User: How does a small protein grip a surface where exposed aromatic rings lie among arginines and lysines? It has to cover greasy patches while accommodating the charges beside them. The target is a DUF1436 domain-containing protein from Rhodobacterales, and the design is a 66-residue minibinder.

Target: MLTTEEWIAKRRAEAAERKKRAKPPKVSKDAIINAHRAFTKIVSFAVYRSGCPDPKGYNEYLEPNMNAEDIGREARAALMASRFITPDHPEWESIMRFPTKEEIKALDEAEKARAGVKTLKALYNGAGSVTLTLQDAKIRLKPWRYRGRSSWEGIRGHEDTVLPEDVSDEAFGKAILDALDVSRSA

Starting binder: DDFEFLKDLFFPFLKKYAKELGVDMSEEELEEIFSRYKKEHGDFPDLLSAARVLKEYVDEFAEKVQ

Predicted complex (target, then binder):
Amino acid sequence: MLTTEEWIAKRRAEAAERKKRAKPPKVSKDAIINAHRAFTKIVSFAVYRSGCPDPKGYNEYLEPNMNAEDIGREARAALMASRFITPDHPEWESIMRFPTKEEIKALDEAEKARAGVKTLKALYNGAGSVTLTLQDAKIRLKPWRYRGRSSWEGIRGHEDTVLPEDVSDEAFGKAILDALDVSRSA
Amino acid sequence: DDFEFLKDLFFPFLKKYAKELGVDMSEEELEEIFSRYKKEHGDFPDLLSAARVLKEYVDEFAEKVQ
């Protein structure tokens, strides 16, 4: 019978062997827009197969209800700040990690305070979420459906919007606002 | 492939988190939690979002066995 530490070490060794045989992931730049009634939060990701908030990237709480050109400009800035990292990156352990329960609570309390609300339900009332992926000179916009308790899920049957990388800030922002409407209506 | 990457990333953290709650979750129990997550949510916008849900599932598991 393995201790927890021994089990983790064995699992990580198995993961390292799988990585040697796995195809490398395609490079991408990713970001997320979380639109609340009180603010628009835009965060760039550090990316390897999936995205994680990057503390050294773009991290801004912006105005609610931004117009198309402004949100498009800021979203492009967030995408450009996104960086692809690999497991041998010196910052891998500090970025690609599970947040503690205390960190999650602190984030939730800070956002409730910024919004002037007392509950997560109030914070997420009317909220929308869209992820942005820049890959192969195309930007894919994926809206998410709120499931409650700060969780999101994919929208069945929705066809994601795809734009050329060189789309104008205004056209990009209009597509983002439309995707946020899809997210809120889901 | 991305599914296996997520298991490899999350299972050590979930195992350790469960242990902090006083529960020694087996690999089969971790697989069930991750399978539930995949079935109920399908996908996730980022690793933080996934972590929130998976921790909640571990909390539920720990509460039931205690």
């Amino acid at each position: 019978m393995l201790t927890t530490e021994e089990w983790i070490a064995k699992r990580r060794a198995e993961a390292a062997e799988r990585k040697k045989r796995a195809k490398p992931p395609k490079v991408s730049k990713d970001a997320i827009i979380n639109a609340h009634r009180a603010f628009t939060k835009i965060v760039s990701f550090a990316v390897y197969r999936s995205g994680c908030p990057d503390p050294k990237g773009y991290n801004e709480y912006l105005e609610p209800n931004m117009n198309a050109e402004d949100i498009g400009r800021e979203a492009r800035a967030a995408l450009m700040a996104s960086r692809f990292i690999t497991p041998d990156h010196p910052e891998w352990e500090s970025i690609m990690r599970f947040p503690t329960k205390e960190e999650i609570k602190a984030l939730d309390e800070a956002e409730k305070a910024r919004a002037g609300v007392k509950t997560l339900k109030a914070l997420y009332n009317g909220a929308g979420s869209v992820t942005l992926t820049l890959q192969d000179a195309k930007i894919r916009l994926k809206p998410w459906r709120y499931r409650g308790r700060s969780s999101w899920e994919g929208i069945r049957g929705h066809e994601d919007t795809v734009l050329p990388e060189d789309v104008s800030d205004e056209a990009f922002g209009k597509a983002i606002l439309d995707a946020l409407d899809v997210s809120r209506s889901a | 492939d991305d599914f296996e990457f997520l298991k490899d990333l999350f299972f050590p953290f979930l195992k350790k988190y469960a242990k902090e709650l006083g529960v020694d979750m087996s690999e089969e129990e971790l697989e069930e939690i991750f399978s539930r997550y995949k079935k109920e949510h399908g996908d996730f916008p980022d690793l933080l979002s996934a972590a929130r849900v998976l921790k909640e599932y571990v909390d539920e598991f720990a509460e039931k066995v205690q």

Model: Every structure and binding effect here is computed, not measured. Each round is compared with the reference, the best design so far. Mutations are always in the binder, and the partners they contact belong to the target.

User: Phe10 in helix 1 rests on target Phe98, and Lys55 in helix 3 touches Phe98 and Ile104. Up, down, or flat: binding after Phe10→Gly and Lys55→Met?

Model: Up, as predicted, so this becomes the reference. Both new residues only graze the target, but binder Leu6 and Leu9 now reach Phe98. Removing the ring may let helix 1 settle differently, though neither mutation can be credited alone.

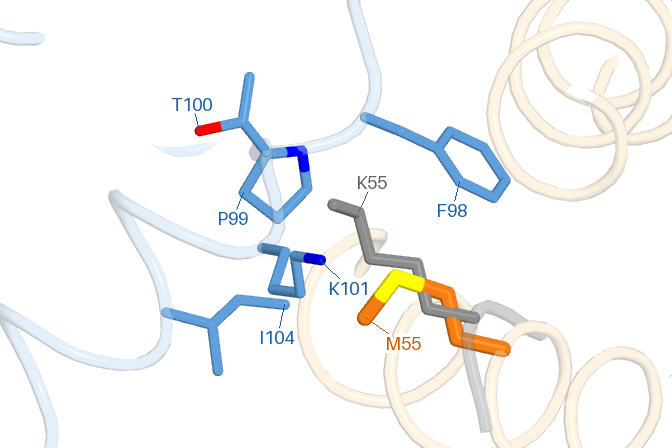
Lys55→Met, with the old side chain gray, the new one orange, and target residues including Phe98 and Ile104 blue. These views use one predicted model apiece and draw its polar contacts as dashes; the text goes by what most predictions agree on, which may be fewer bonds.

User: Asp8 in helix 1 forms salt bridges with target Arg11 and Arg18. How does Asp8→Glu compare in affinity?

Model: Its predicted affinity matches the reference closely, and Asp8 stays. Glu8 holds no lasting contact, which suggests those bridges add little.

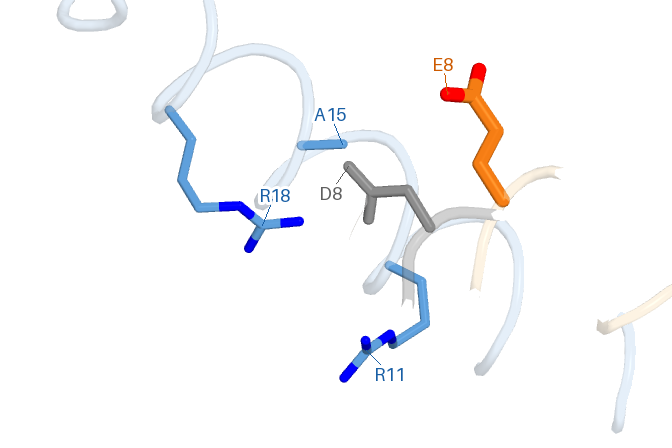
Asp8→Glu beside target Arg11, Ala15 and Arg18.

User: Asp46, in the loop before helix 3, lies against target Phe45. Which direction does affinity move with Asp46→Asn?

Model: Nowhere; the prediction stays put, as does the reference. Asn46 touches the same ring, so the charge seems dispensable.

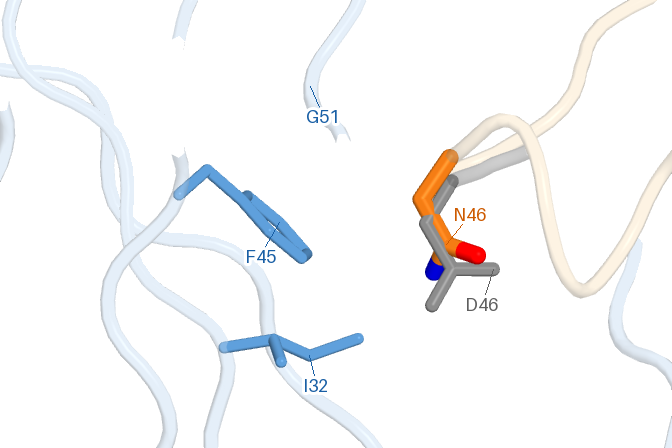
Asp46→Asn near target Ile32, Phe45 and Gly51.

User: Asp8 pairs with those arginines, and Leu48 in helix 3 touches target Ile104. With Asp8→Arg and Leu48→Ala, would binding suffer?

Model: Yes, predicted binding suffers, and the pair is dropped. Both new residues hardly reach the target, and binder Pro12 loses its hold on Ile8, Arg11 and Arg12. Repulsion between arginines, the loss of leucine's bulk, or both could be responsible.

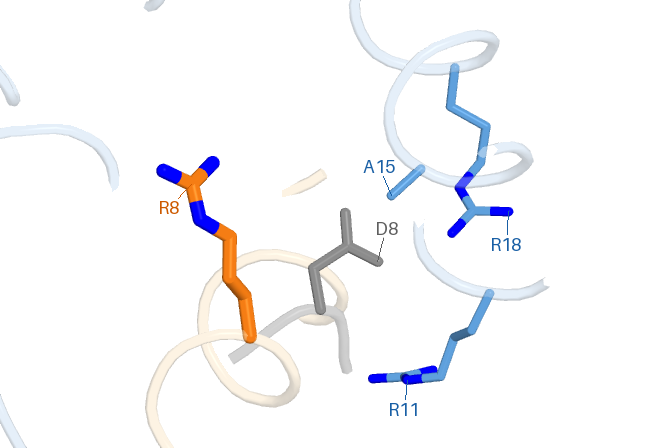
Asp8→Arg beside target Arg11, Ala15 and Arg18.

User: Ser49 in helix 3 hydrogen-bonds to the backbone of target Trp152. Up, down, or flat after Ser49→Asp?

Model: Up in the predictions, and Asp49 is carried forward. It keeps that bond and touches Ser151. Elsewhere, binder Asp43 gains a salt bridge to Lys142, and binder Tyr17 a hydrogen bond to Lys101. An acid plausibly suits this basic surface, though the benefit may be indirect.

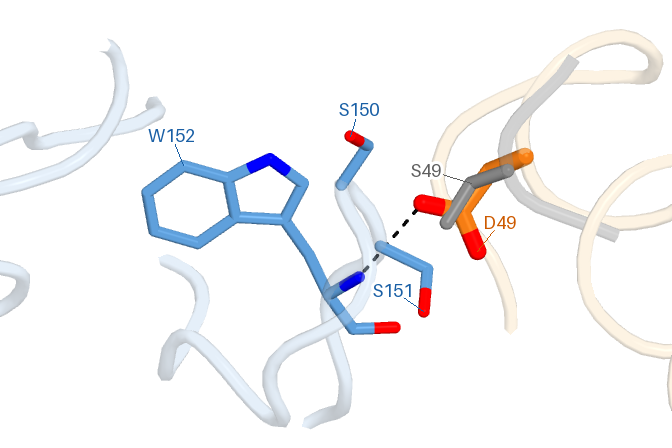
Ser49→Asp with target Ser150, Ser151 and Trp152.

User: Pro12 in helix 1 sits against target Ile8, Arg11 and Arg12. How does Pro12→Ile compare with the reference?

Model: Modelled binding is about equal, so Pro12 remains. Isoleucine covers the same residues, apparently supplying an equivalent nonpolar surface.

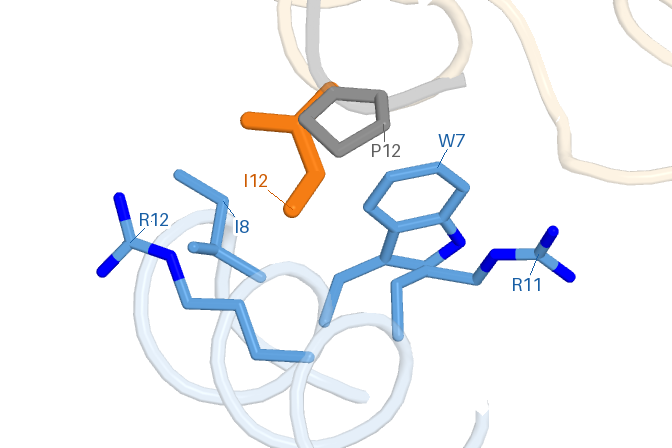
Pro12→Ile among target Trp7, Ile8, Arg11 and Arg12.

User: Phe11 in helix 1 touches target Trp7 and Arg11, loop residue Phe44 touches Ser50, and Glu56 in helix 3 pairs with Arg147 and Arg149. Where does affinity move with Phe11→Met, Phe44→Tyr and Glu56→Asp?

Model: Nowhere, by prediction, and none is kept. Met11 retains both partners, Tyr44 hydrogen-bonds to Ser50, and the shorter Asp56 bridges only to Arg149. Small gains and losses may cancel.

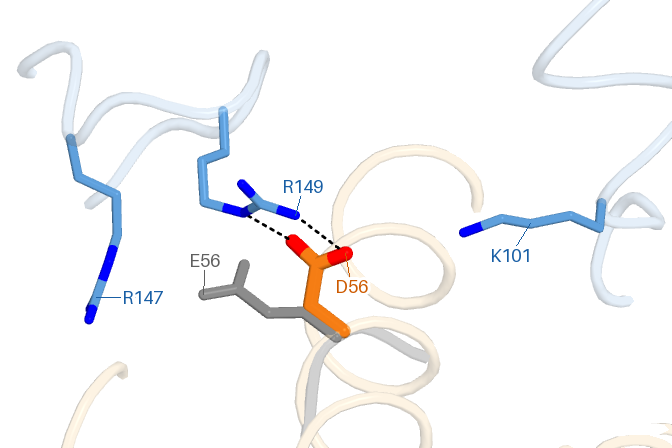
Glu56→Asp near target Lys101, Arg147 and Arg149.

User: Tyr17 in helix 1 hydrogen-bonds to target Lys101. In the loop, Asp43 meets Lys142 and Trp144, and Phe44 meets Ser50. Would Tyr17→Trp, Asp43→Leu and Phe44→Gln hurt binding?

Model: Yes, computed binding weakens, so the reference stands. Trp17 touches Lys101 without the hydrogen bond, Leu43 finds no stable partner, and Gln44 shifts to Trp144. The lost polar pairings are a plausible cause, but the mutations are not separated.

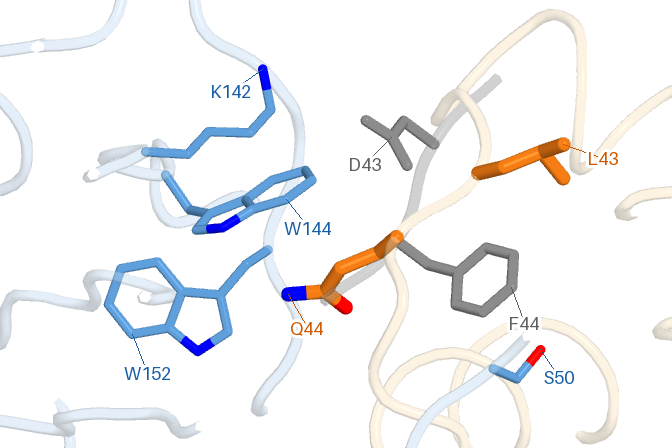
Phe44→Gln and Asp43→Leu with target Ser50, Lys142, Trp144 and Trp152.

User: Leu9 in helix 1 now just brushes target Met96 and Phe98, His41 in helix 2 touches Arg147, and Asp46 touches Phe45. Up, down, or flat after Leu9→Ile, His41→Tyr and Asp46→Asn?

Model: Predicted binding goes up, and all three enter the reference. Ile9 nestles against Arg97 and Phe98. Tyr41 spreads across Arg147, Ser151, Trp152 and Glu153, hydrogen-bonding to Ser151 and, backbone to backbone, to Gly154. Asn46 still touches Phe45 and is neutral alone, so better packing at 9 or 41 is the likelier explanation.

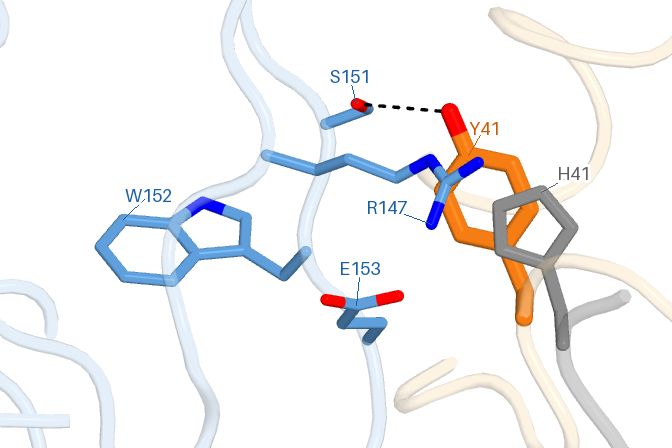
His41→Tyr with target Arg147, Ser151, Trp152 and Glu153.

User: Tyr41 has that footprint, while Asp43 rests on target Trp144 and Phe44 on Ser50. How does a variant with Tyr41→Asn, Asp43→Ala and Phe44→Tyr compare?

Model: It falls short of the reference in predicted affinity and is set aside. Asn41 contacts Lys142, Trp144, Glu153 and Gly154, but neither Ala43 nor Tyr44 engages steadily. Losing the ring at 41 while loosening the loop may explain the drop.

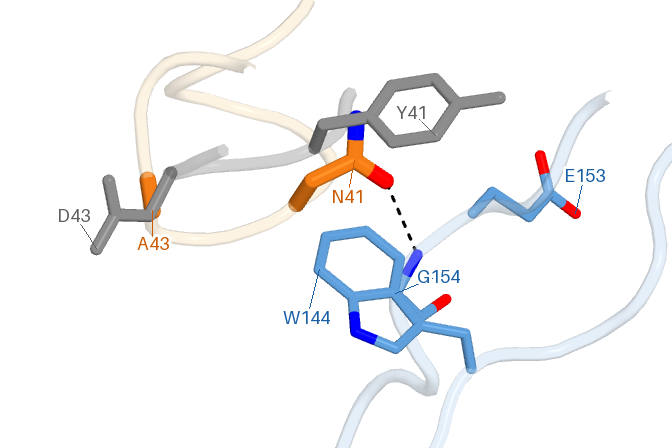
Tyr41→Asn and Asp43→Ala near target Trp144, Glu153 and Gly154, with the old binder overlaid on the new pose.

User: Asp2 in helix 1 skims target Arg49, with Asp43 and Phe44 placed as before. Which way does affinity go with Asp2→Met, Asp43→Glu and Phe44→Gln?

Model: It stays put in the model, and the reference is unchanged. Met2 remains peripheral, Glu43 reaches Lys142 and Trp144, and Gln44 bonds to the Trp152 backbone. These gains may offset binder Tyr41 slipping off Trp152, Glu153 and Gly154.

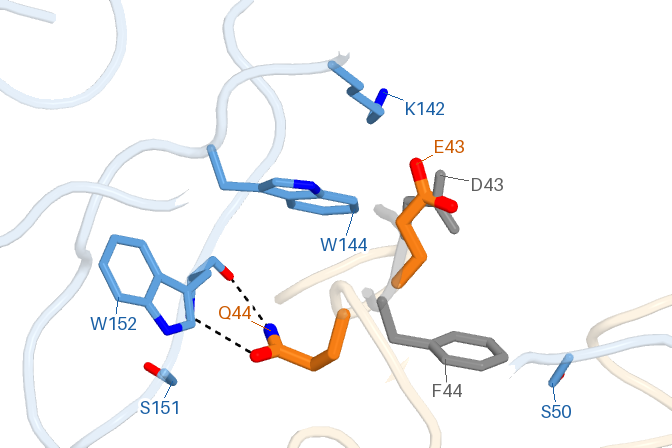
Asp43→Glu and Phe44→Gln with target Ser50, Lys142, Trp144 and Trp152.

User: Asp8 contacts target Ala15 and Arg18, Phe11 covers Trp7 and Arg11, and Asp59 in helix 3 pairs with Lys101. Would binding suffer with Asp8→Glu, Phe11→Gly and Asp59→Glu?

Model: No, it is expected to hold steady, and nothing is adopted. Glu8 bridges to Lys19 instead, and Glu59 keeps Lys101. Gly11 scarcely reaches Trp7, suggesting that the phenyl ring matters less than its contacts imply.

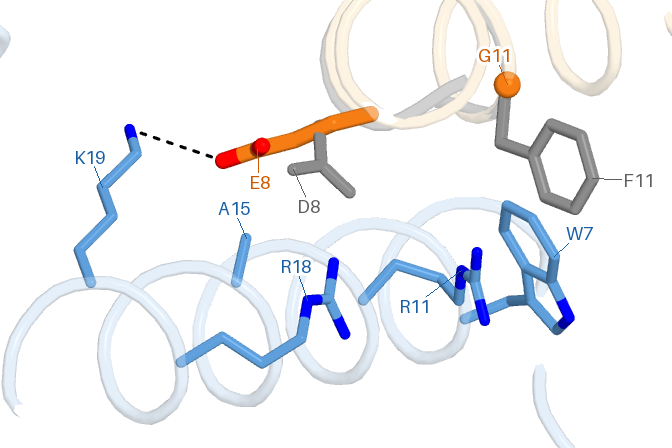
Asp8→Glu and Phe11→Gly beside target Trp7, Arg11, Arg18 and Lys19.

User: Phe11 again covers Trp7 and Arg11, and nearby Phe13 lies on target Phe98 and Pro99. Up, down, or flat after Phe11→Asp and Phe13→Tyr?

Model: Flat, by prediction, so both phenylalanines stay. Tyr13 touches Arg97 and Phe98. Asp11 gains a salt bridge to Arg11 while binder Glu27 loses its own, perhaps an even trade.

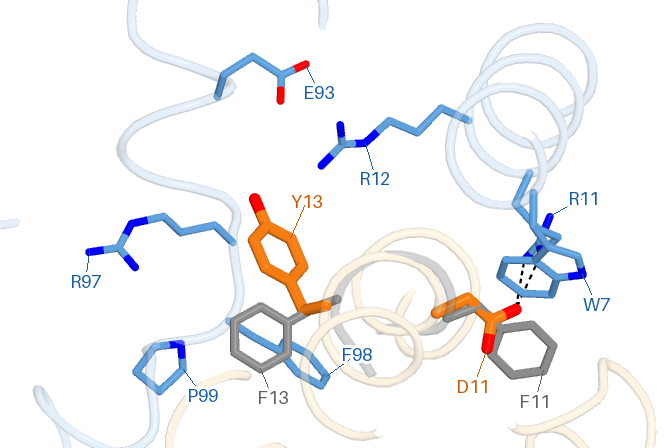
Phe13→Tyr and Phe11→Asp with target Trp7, Arg11, Arg97 and Phe98.

User: With Phe11 on target Trp7 and Arg11, Asn46 on Phe45, and Asp59 paired with Lys101, how does combining Phe11→Gly, Asn46→Asp and Asp59→Glu compare?

Model: Computed affinity closely matches the reference, which is retained. Gly11 gives up most contact, while both acids keep the existing partners. All three positions again look tolerant.

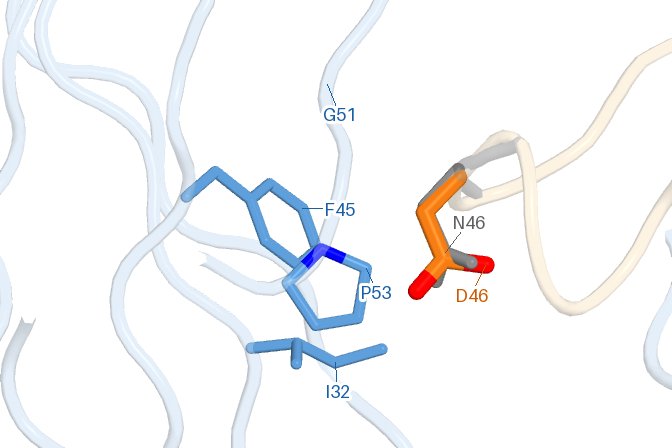
Asn46→Asp near target Ile32, Phe45, Gly51 and Pro53.

User: Ala51 in helix 3 sits against target Phe98 and Pro99. Which direction does affinity move with Ala51→Leu?

Model: Steeply downward in the predictions, so Ala51 stays. Leu51 touches Phe98 but not Pro99, while binder Leu14 comes off Phe98 and binder Phe44 off Ser50. The space probably fits a methyl group, and leucine may wedge the surfaces apart.

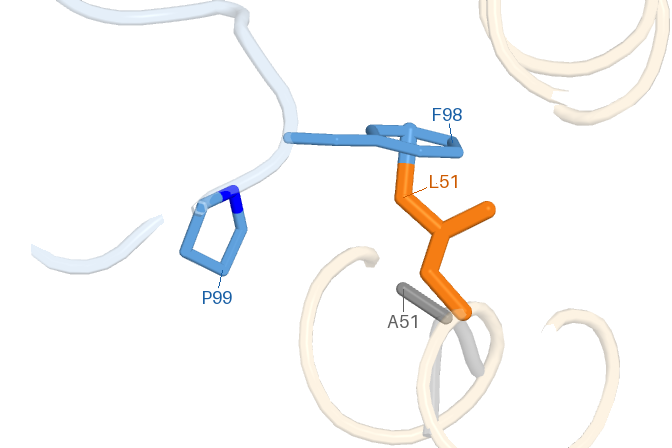
Ala51→Leu against target Phe98 and Pro99.

User: Which design comes out best overall?

Model: The one carrying Leu9→Ile, Phe10→Gly, His41→Tyr, Asp46→Asn, Ser49→Asp and Lys55→Met. It is predicted to bind far better than the start, with a confidently modelled interface.

Final binder: DDFEFLKDIGFPFLKKYAKELGVDMSEEELEEIFSRYKKEYGDFPNLLDAARVLMEYVDEFAEKVQ

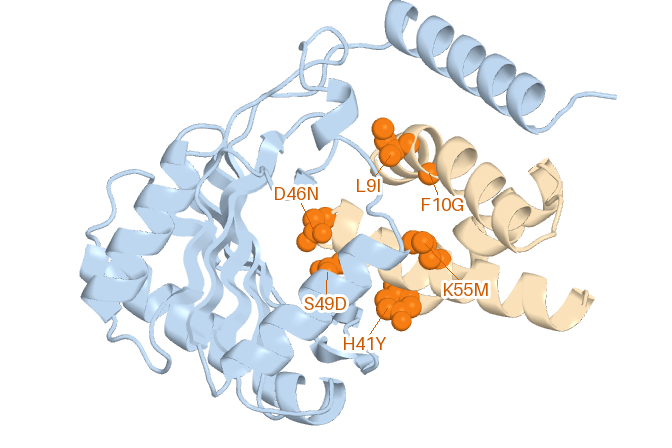
The final complex, with the target pale blue, the binder pale orange, and side chains that differ from the start as orange spheres.

User: What does this target want from a binder?

Model: The predictions favor a close nonpolar fit around target Phe98, supplied by binder Leu6, Ile9, Phe13, Leu14 and Leu54, with a small alanine at 51. Gly10 and Met55 are supported only as a pair. Binder Phe5 and Leu47 also sit in the interface, but are untested.

Along the target stretch from Lys142 to Gly154, they favor aspartate at binder position 49 and, less certainly, tyrosine at 41 and an acid at 43. Acids at binder positions 8, 56 and 59 face basic partners, and their length seems to matter little. Positions 11, 12 and 46 tolerate the substitutions tried.

The clearest thing to avoid is bulk at 51. Combined mutations also caution against a positive charge at 8 with a trimmed Leu48, and against nonpolar residues at 43 when neighboring contacts change too.